User: A methionine sits amid a hydrophobic patch on my target, Element involved in conidiacion, from Hypocreales (possibly one domain of the protein). How does a 72-residue minibinder meet that patch?

Target: MKDPVFFPGLYSATGFDVMAILFCLMVRKNPQINLGPVDCSVALILCDLDLPDEPIVYVTDAFCDLTGYTKPEIVGRNCRFLQTPNPDSKAMPSPHCKAAPTQMRDAIKDRKEVQLRVVNYRKDGQRFYNMVTIIPVDLDDSGHRYAVGFSVEVQ

Starting binder: NKKKKKKKKKERKKKKQLLYLFKRFLKVILKEFGLEEAYDALSQELEDLYNSDVSPEEMYKGFKEMLKEALQ

Expert: All structures and outcomes here are a model's predictions, plausible but unconfirmed by experiment. That methionine, target Met19, lies against binder Phe25 in helix 1 and Tyr60, Phe63 and Lys64 in helix 3. Helix 1 also covers target Leu22, Phe23, Met26 and Val27, while binder Arg24 forms a salt bridge with Asp39 in a target loop. This design is the first template, and mutations carry forward only when a mutant outranks the template.

User: What do p.Lys14Leu and p.Pro56Ile do to the binder?

Expert: The mutant ranks about the same, so neither is kept. In helix 1, Leu14 adds target Met26 to the Val27 contact that lysine makes. In helix 3, Ile56 rests against target Phe23, which proline only grazes. The added hydrophobic contact brings no evident benefit.

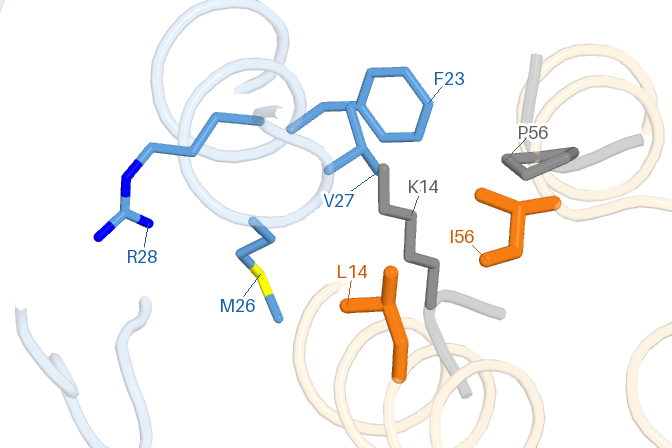
Mutations p.Lys14Leu and p.Pro56Ile near target Phe23, Met26 and Val27, with old side chains gray, new ones orange and target residues blue. Dashes in these pictures mark polar contacts in a single prediction; the text counts only contacts that most of the models share.

User: What about p.Tyr60Arg?

Expert: It ranks worse. Binder Tyr60 lies across target Met19 and Phe23 and hydrogen-bonds to the backbone of target Ala20. The arginine mutant cannot be placed reliably, perhaps because a flexible, charged side chain suits this oily surface poorly.

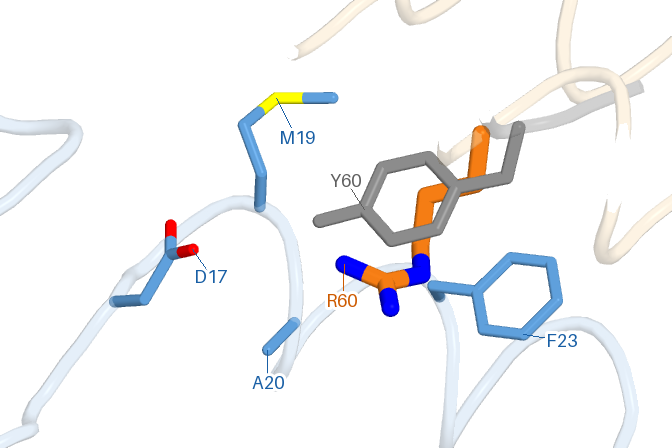
Mutation p.Tyr60Arg beside target Met19, Ala20 and Phe23.

User: And p.Lys14Ile?

Expert: This is predicted to be advantageous, and Ile14 enters the template. It only brushes target Met26 and Val27, whereas lysine sits against Val27. Elsewhere, binder Lys64 gains a salt bridge to target Asp3, but so it does in the unimproved Leu14/Ile56 mutant, so the contacts leave the gain unexplained.

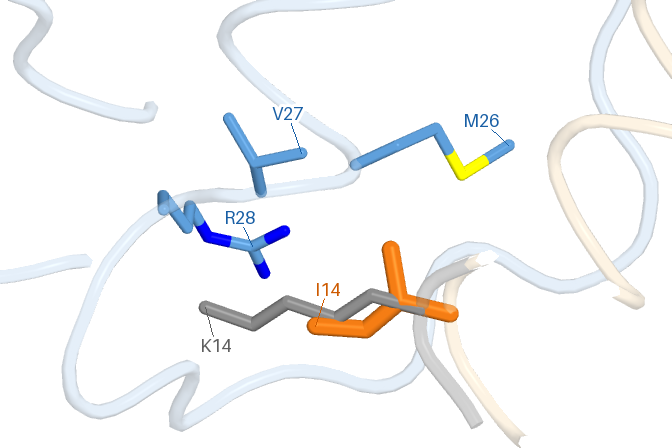
Mutation p.Lys14Ile with target Met26 and Val27.

User: How does p.Pro56Ile fare with p.Leu71Gln?

Expert: The pair is predicted to be severely damaging. In the template, Pro56 skims target Phe23 and Val27, and Leu71, at the end of helix 3, has no stable partner on the target. The mutant has no dependable placement, which such light contacts do not explain.

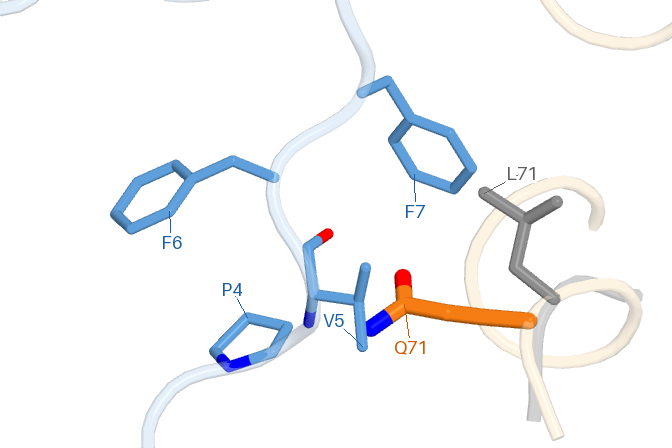
Mutation p.Leu71Gln near target Val5, Phe6 and Phe7.

User: What happens with p.Leu21Asn?

Expert: Predicted binding diminishes sharply. Binder Leu21, in helix 1, presses against target Leu22 and Asp39, and with asparagine the model finds no convincing arrangement. A shorter, polar side chain probably covers the target's leucine poorly and is costly to remove from water.

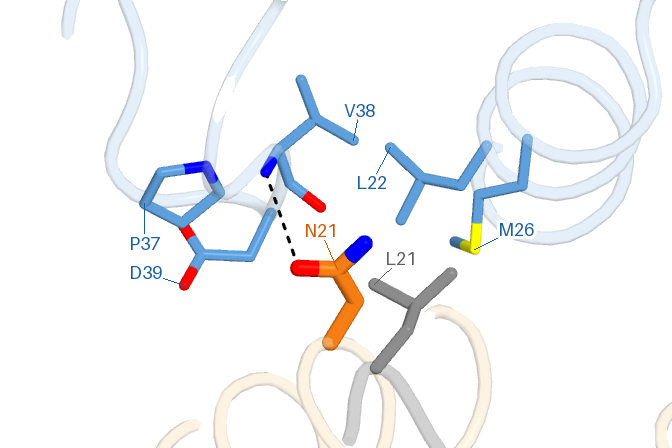
Mutation p.Leu21Asn among target Leu22, Met26 and Asp39.

User: And p.Ile29Leu?

Expert: By the model, this mutant is less likely to bind. Ile29 in helix 1 contacts target Phe7, whereas leucine merely grazes target Pro8. Binder Phe25 also loses target Val18 and Leu22, suggesting that altered branching disturbs the packing one helical turn away.

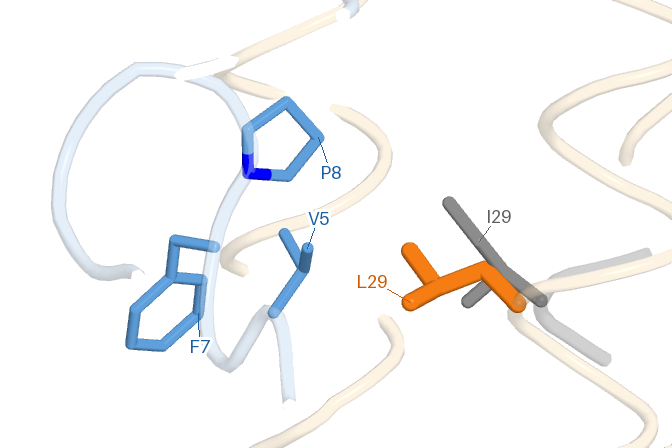
Mutation p.Ile29Leu beside target Phe7 and Pro8.

User: What of p.Val28Ala plus p.Lys64Ser?

Expert: They rank far worse. Binder Val28 covers target Cys40, while Lys64 lies along target Met19 and pairs with target Asp3. The mutant's position is uncertain. Shortening both side chains plausibly sacrifices packing and a salt bridge, but their effects cannot be separated.

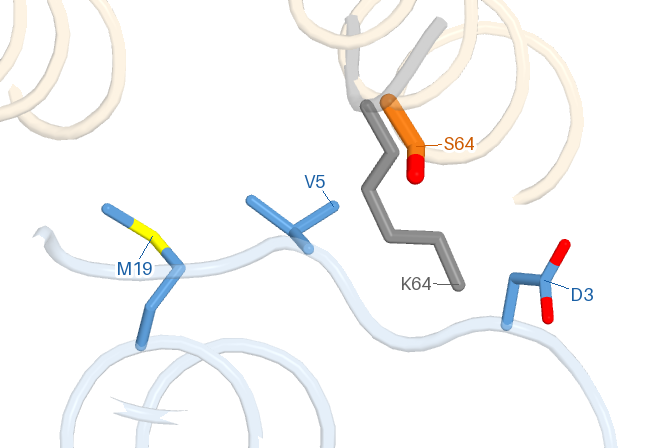
Mutation p.Lys64Ser with target Asp3 and Met19.

User: How about p.Phe25Met with p.Tyr60Asn?

Expert: The model makes binding far less likely. Binder Phe25 nestles among target Leu10, Val18, Met19, Leu22 and Cys40, and Tyr60 covers target Met19 and Phe23. Without the two rings no trustworthy complex emerges, possibly because too much central packing is gone, though either mutation could be responsible.

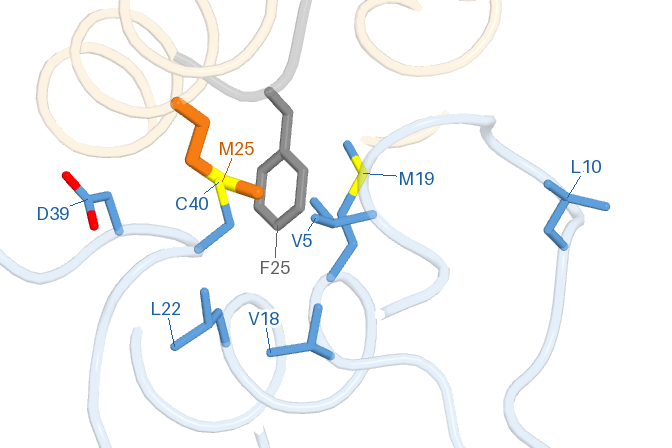
Mutation p.Phe25Met among target Val18, Met19, Leu22 and Cys40.

User: And p.Phe25Tyr with p.Lys68Arg?

Expert: This mutant ranks far worse, and its placement is unresolved. Tyrosine would bring a hydroxyl into the hydrophobic pocket around binder Phe25, which may be costly. Lys68 in helix 3 leans on target Phe6, however, so its replacement could also contribute.

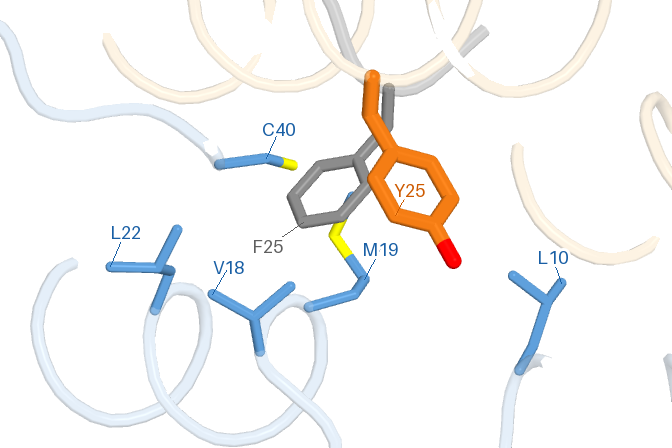
Mutation p.Phe25Tyr among target Leu10, Val18, Met19 and Leu22.

User: What if p.Phe25Tyr comes with p.Val28Ile?

Expert: That is predicted to diminish binding greatly. Tyr25 retains target Leu10, Met19 and Cys40 but loses Val18 and Leu22, and Ile28 meets target Cys40 more loosely than valine does. Binder Phe63 leaves target Met19, and the Lys64 salt bridge disappears. The larger side chains may keep the binder from seating fully. Both Tyr25 mutants do poorly, although neither isolates the hydroxyl.

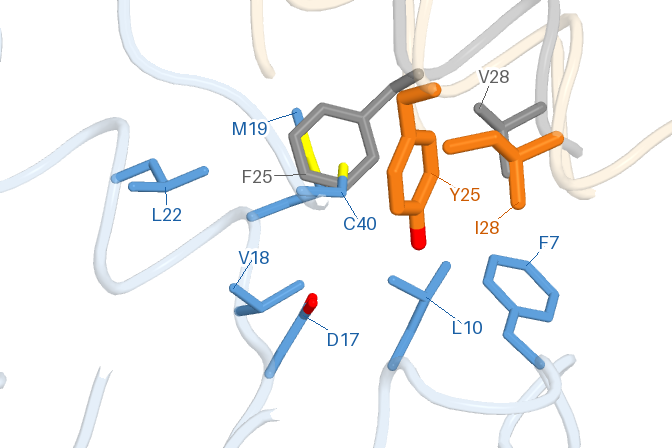
Mutations p.Phe25Tyr and p.Val28Ile near target Leu10, Met19 and Cys40.

User: What about p.Leu21Met with p.Lys68Arg?

Expert: Together they are predicted to boost binding greatly, and both join Ile14 in the template. Met21 keeps target Leu22 and trades Asp39 for Val38. Arg68 gives up target Phe6 and only brushes Asp3. Binder Phe25 gains target Asp39 and binder Glu57 gains target Phe23, while binder Phe33 loses target Pro8. Flexible, unbranched methionine may fit better between the target's helix and loop, but the gain belongs to the pair.

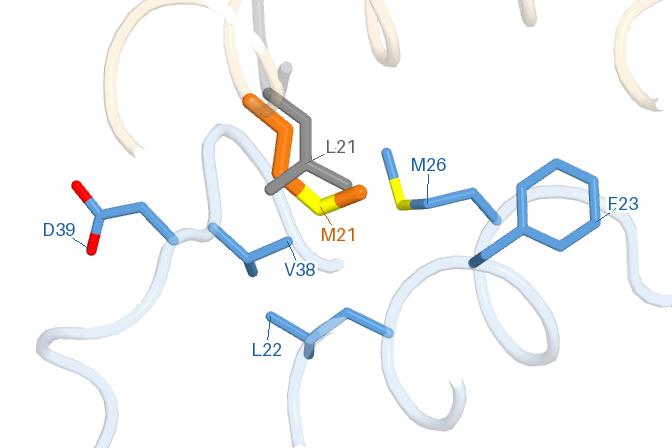
Mutation p.Leu21Met among target Leu22, Val38 and Asp39.

User: And p.Met21Val with p.Glu32Val?

Expert: The combination is predicted to be highly damaging, with no reliable bound arrangement. Valine may be too short to span target Leu22 and Val38 as Met21 does, and replacing Glu32 alters a contact with target Pro8. Valine also favors helices less, so either mutation might unsettle helix 1.

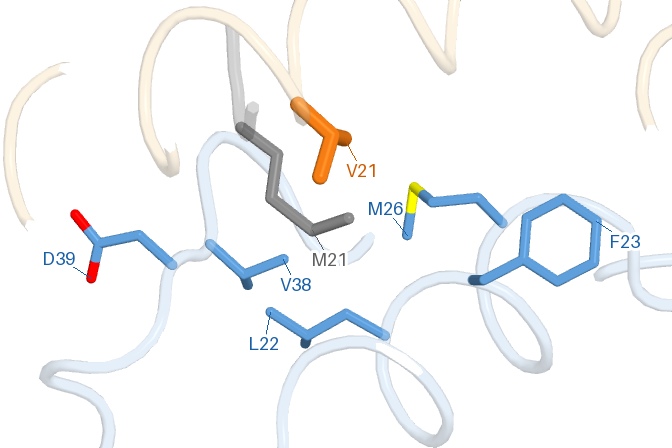
Mutation p.Met21Val beside target Leu22 and Val38.

User: How does p.Tyr60Leu do?

Expert: It ranks worse than the template. Leucine still contacts target Met19 and Phe23. Binder Tyr20 loses target Pro37, but other contacts appear, including a salt bridge from binder Lys64 to target Asp17. These shifts offer no clear explanation, though a broad ring may cover the patch better than leucine.

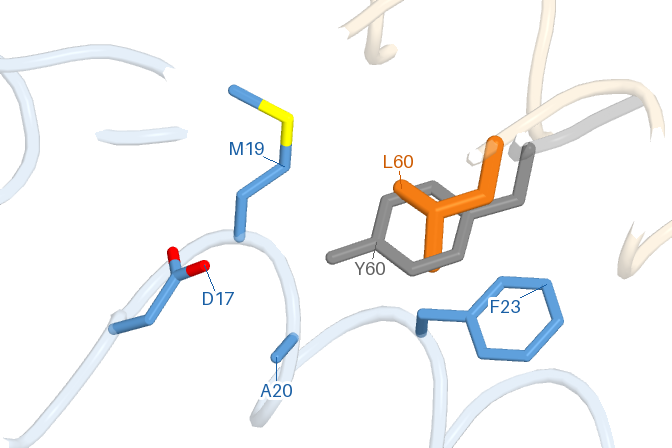
Mutation p.Tyr60Leu with target Asp17, Met19 and Phe23.

User: What about p.Ile14Leu plus p.Tyr60Val?

Expert: Binding becomes much less likely, by the model, and the mutant has no settled position. Ile14 only skims target Met26 and Val27, whereas Tyr60 covers target Met19 and Phe23. Loss of the ring is the likelier cause, given the other position 60 mutants, but it is not isolated here.

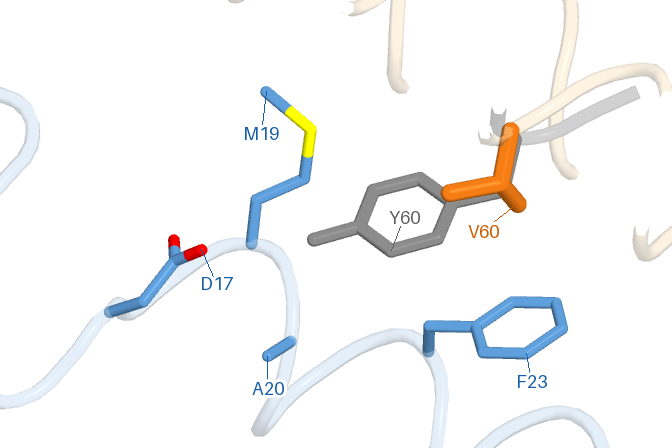
Mutation p.Tyr60Val beside target Met19 and Phe23.

User: And p.Phe63Leu?

Expert: It is predicted to be tolerated, ranking about level, so the template stands. Leucine meets target Met19 just as phenylalanine does, which suggests that this helix 3 position can manage with a nonaromatic hydrophobic side chain.

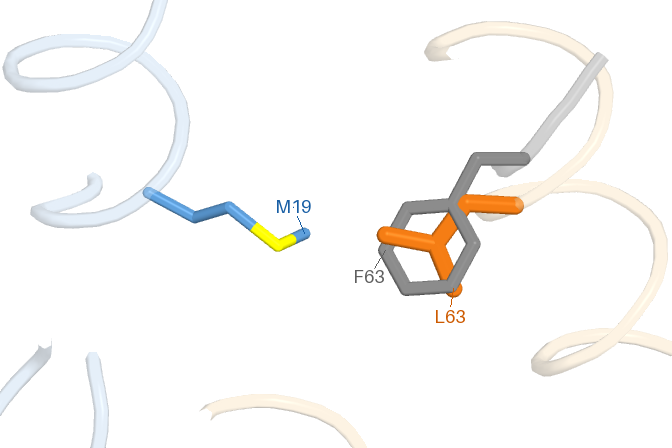
Mutation p.Phe63Leu next to target Met19.

User: What do p.Leu18Ile and p.Phe33Gln do?

Expert: The ranking hardly moves, and neither is kept. In helix 1, Ile18 holds target Phe23 but loses Met26, and Gln33 gives up phenylalanine's faint touch on target Phe6. Binder Pro56 gains target Phe23 as binder Tyr20 loses target Pro37. These changes may be minor or may offset each other.

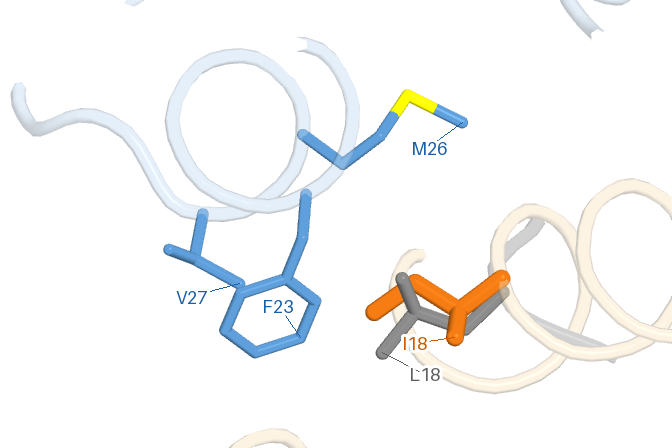
Mutation p.Leu18Ile near target Phe23 and Met26.

User: How about p.Phe33Lys with p.Leu71Asn?

Expert: Predicted binding is essentially unchanged, and the template stays. Lys33 settles against target Pro8 in place of a glancing contact with Phe6, and Asn71 just reaches target Leu10, where leucine has no lasting contact. Both positions seem peripheral enough here to accept polar side chains.

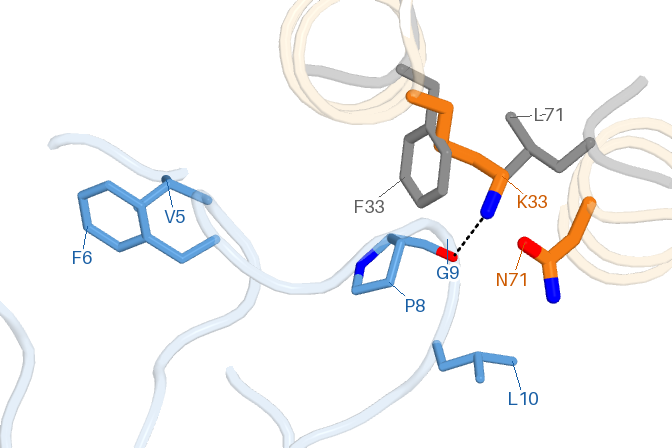
Mutations p.Phe33Lys and p.Leu71Asn near target Phe6, Pro8 and Leu10.

User: And p.Gln17Asn with p.Arg68Lys?

Expert: The pair is predicted to be tolerated without benefit, so it is not carried forward. Asn17 in helix 1 preserves the contact with target Met26, and Lys68 loses arginine's light touch on target Asp3. Binder Tyr20 replaces Phe25 against target Asp39. Restoring lysine at no apparent cost hints that Met21 drives the earlier gain, although Asn17 clouds the comparison.

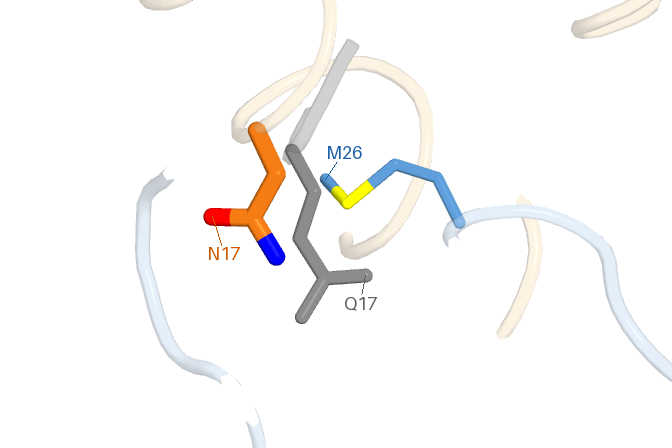
Mutation p.Gln17Asn next to target Met26.

User: What about p.Glu11Asn with p.Leu18Ala?

Expert: This mutant ranks better and becomes the template. Position 11 in helix 1 has no steady target contact before or after, and Ala18 only grazes target Phe23 and Met26, which leucine covers. Binder Met21 now reaches both, and binder Gln17 hydrogen-bonds to the backbone of target Gly36. Alanine may make room for the helix to settle closer, but Asn11 could contribute too.

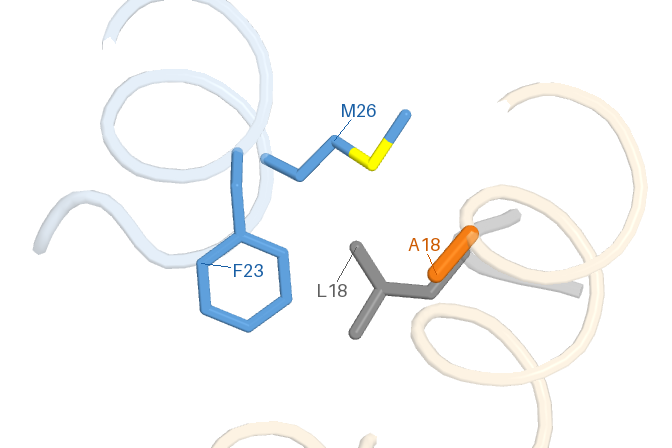
Mutation p.Leu18Ala near target Phe23 and Met26.

User: Which design is best overall?

Expert: It is that latest template, carrying p.Glu11Asn, p.Lys14Ile, p.Leu18Ala, p.Leu21Met and p.Lys68Arg. It ranks far better than the start, and its interface is predicted with confidence.

Final binder: NKKKKKKKKKNRKIKKQALYMFKRFLKVILKEFGLEEAYDALSQELEDLYNSDVSPEEMYKGFKEMLREALQ

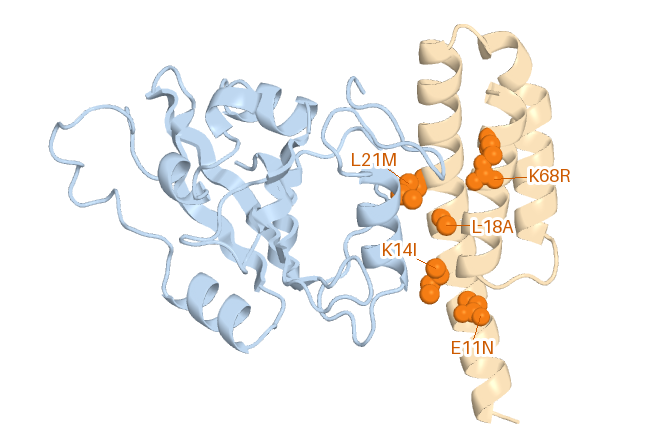
The final complex, with the target pale blue, the binder pale orange and side chains that differ from the start as orange spheres.

User: What does this target want from a binder?

Expert: The predictions favor close hydrophobic cover over target Met19, Leu22, Phe23 and Met26. On the binder, that means phenylalanine at 25 in the pocket by target Val18 and Cys40, tyrosine at 60 across target Met19 and Phe23, and a long, flexible nonpolar side chain at 21, best seen as methionine beside a small residue at 18. Around this core, binder Val28 covers target Cys40, Arg24 pairs with target Asp39, and Gln17 bonds to the target backbone.

Isoleucine is favored over lysine at binder position 14 and over leucine at 29, while 63 accepts leucine and 33 accepts polar residues. The predictions argue against asparagine at 21 and against charged or smaller side chains at 60. On the evidence of paired mutations, they also disfavor valine at 21, tyrosine or methionine at 25, and resizing Val28.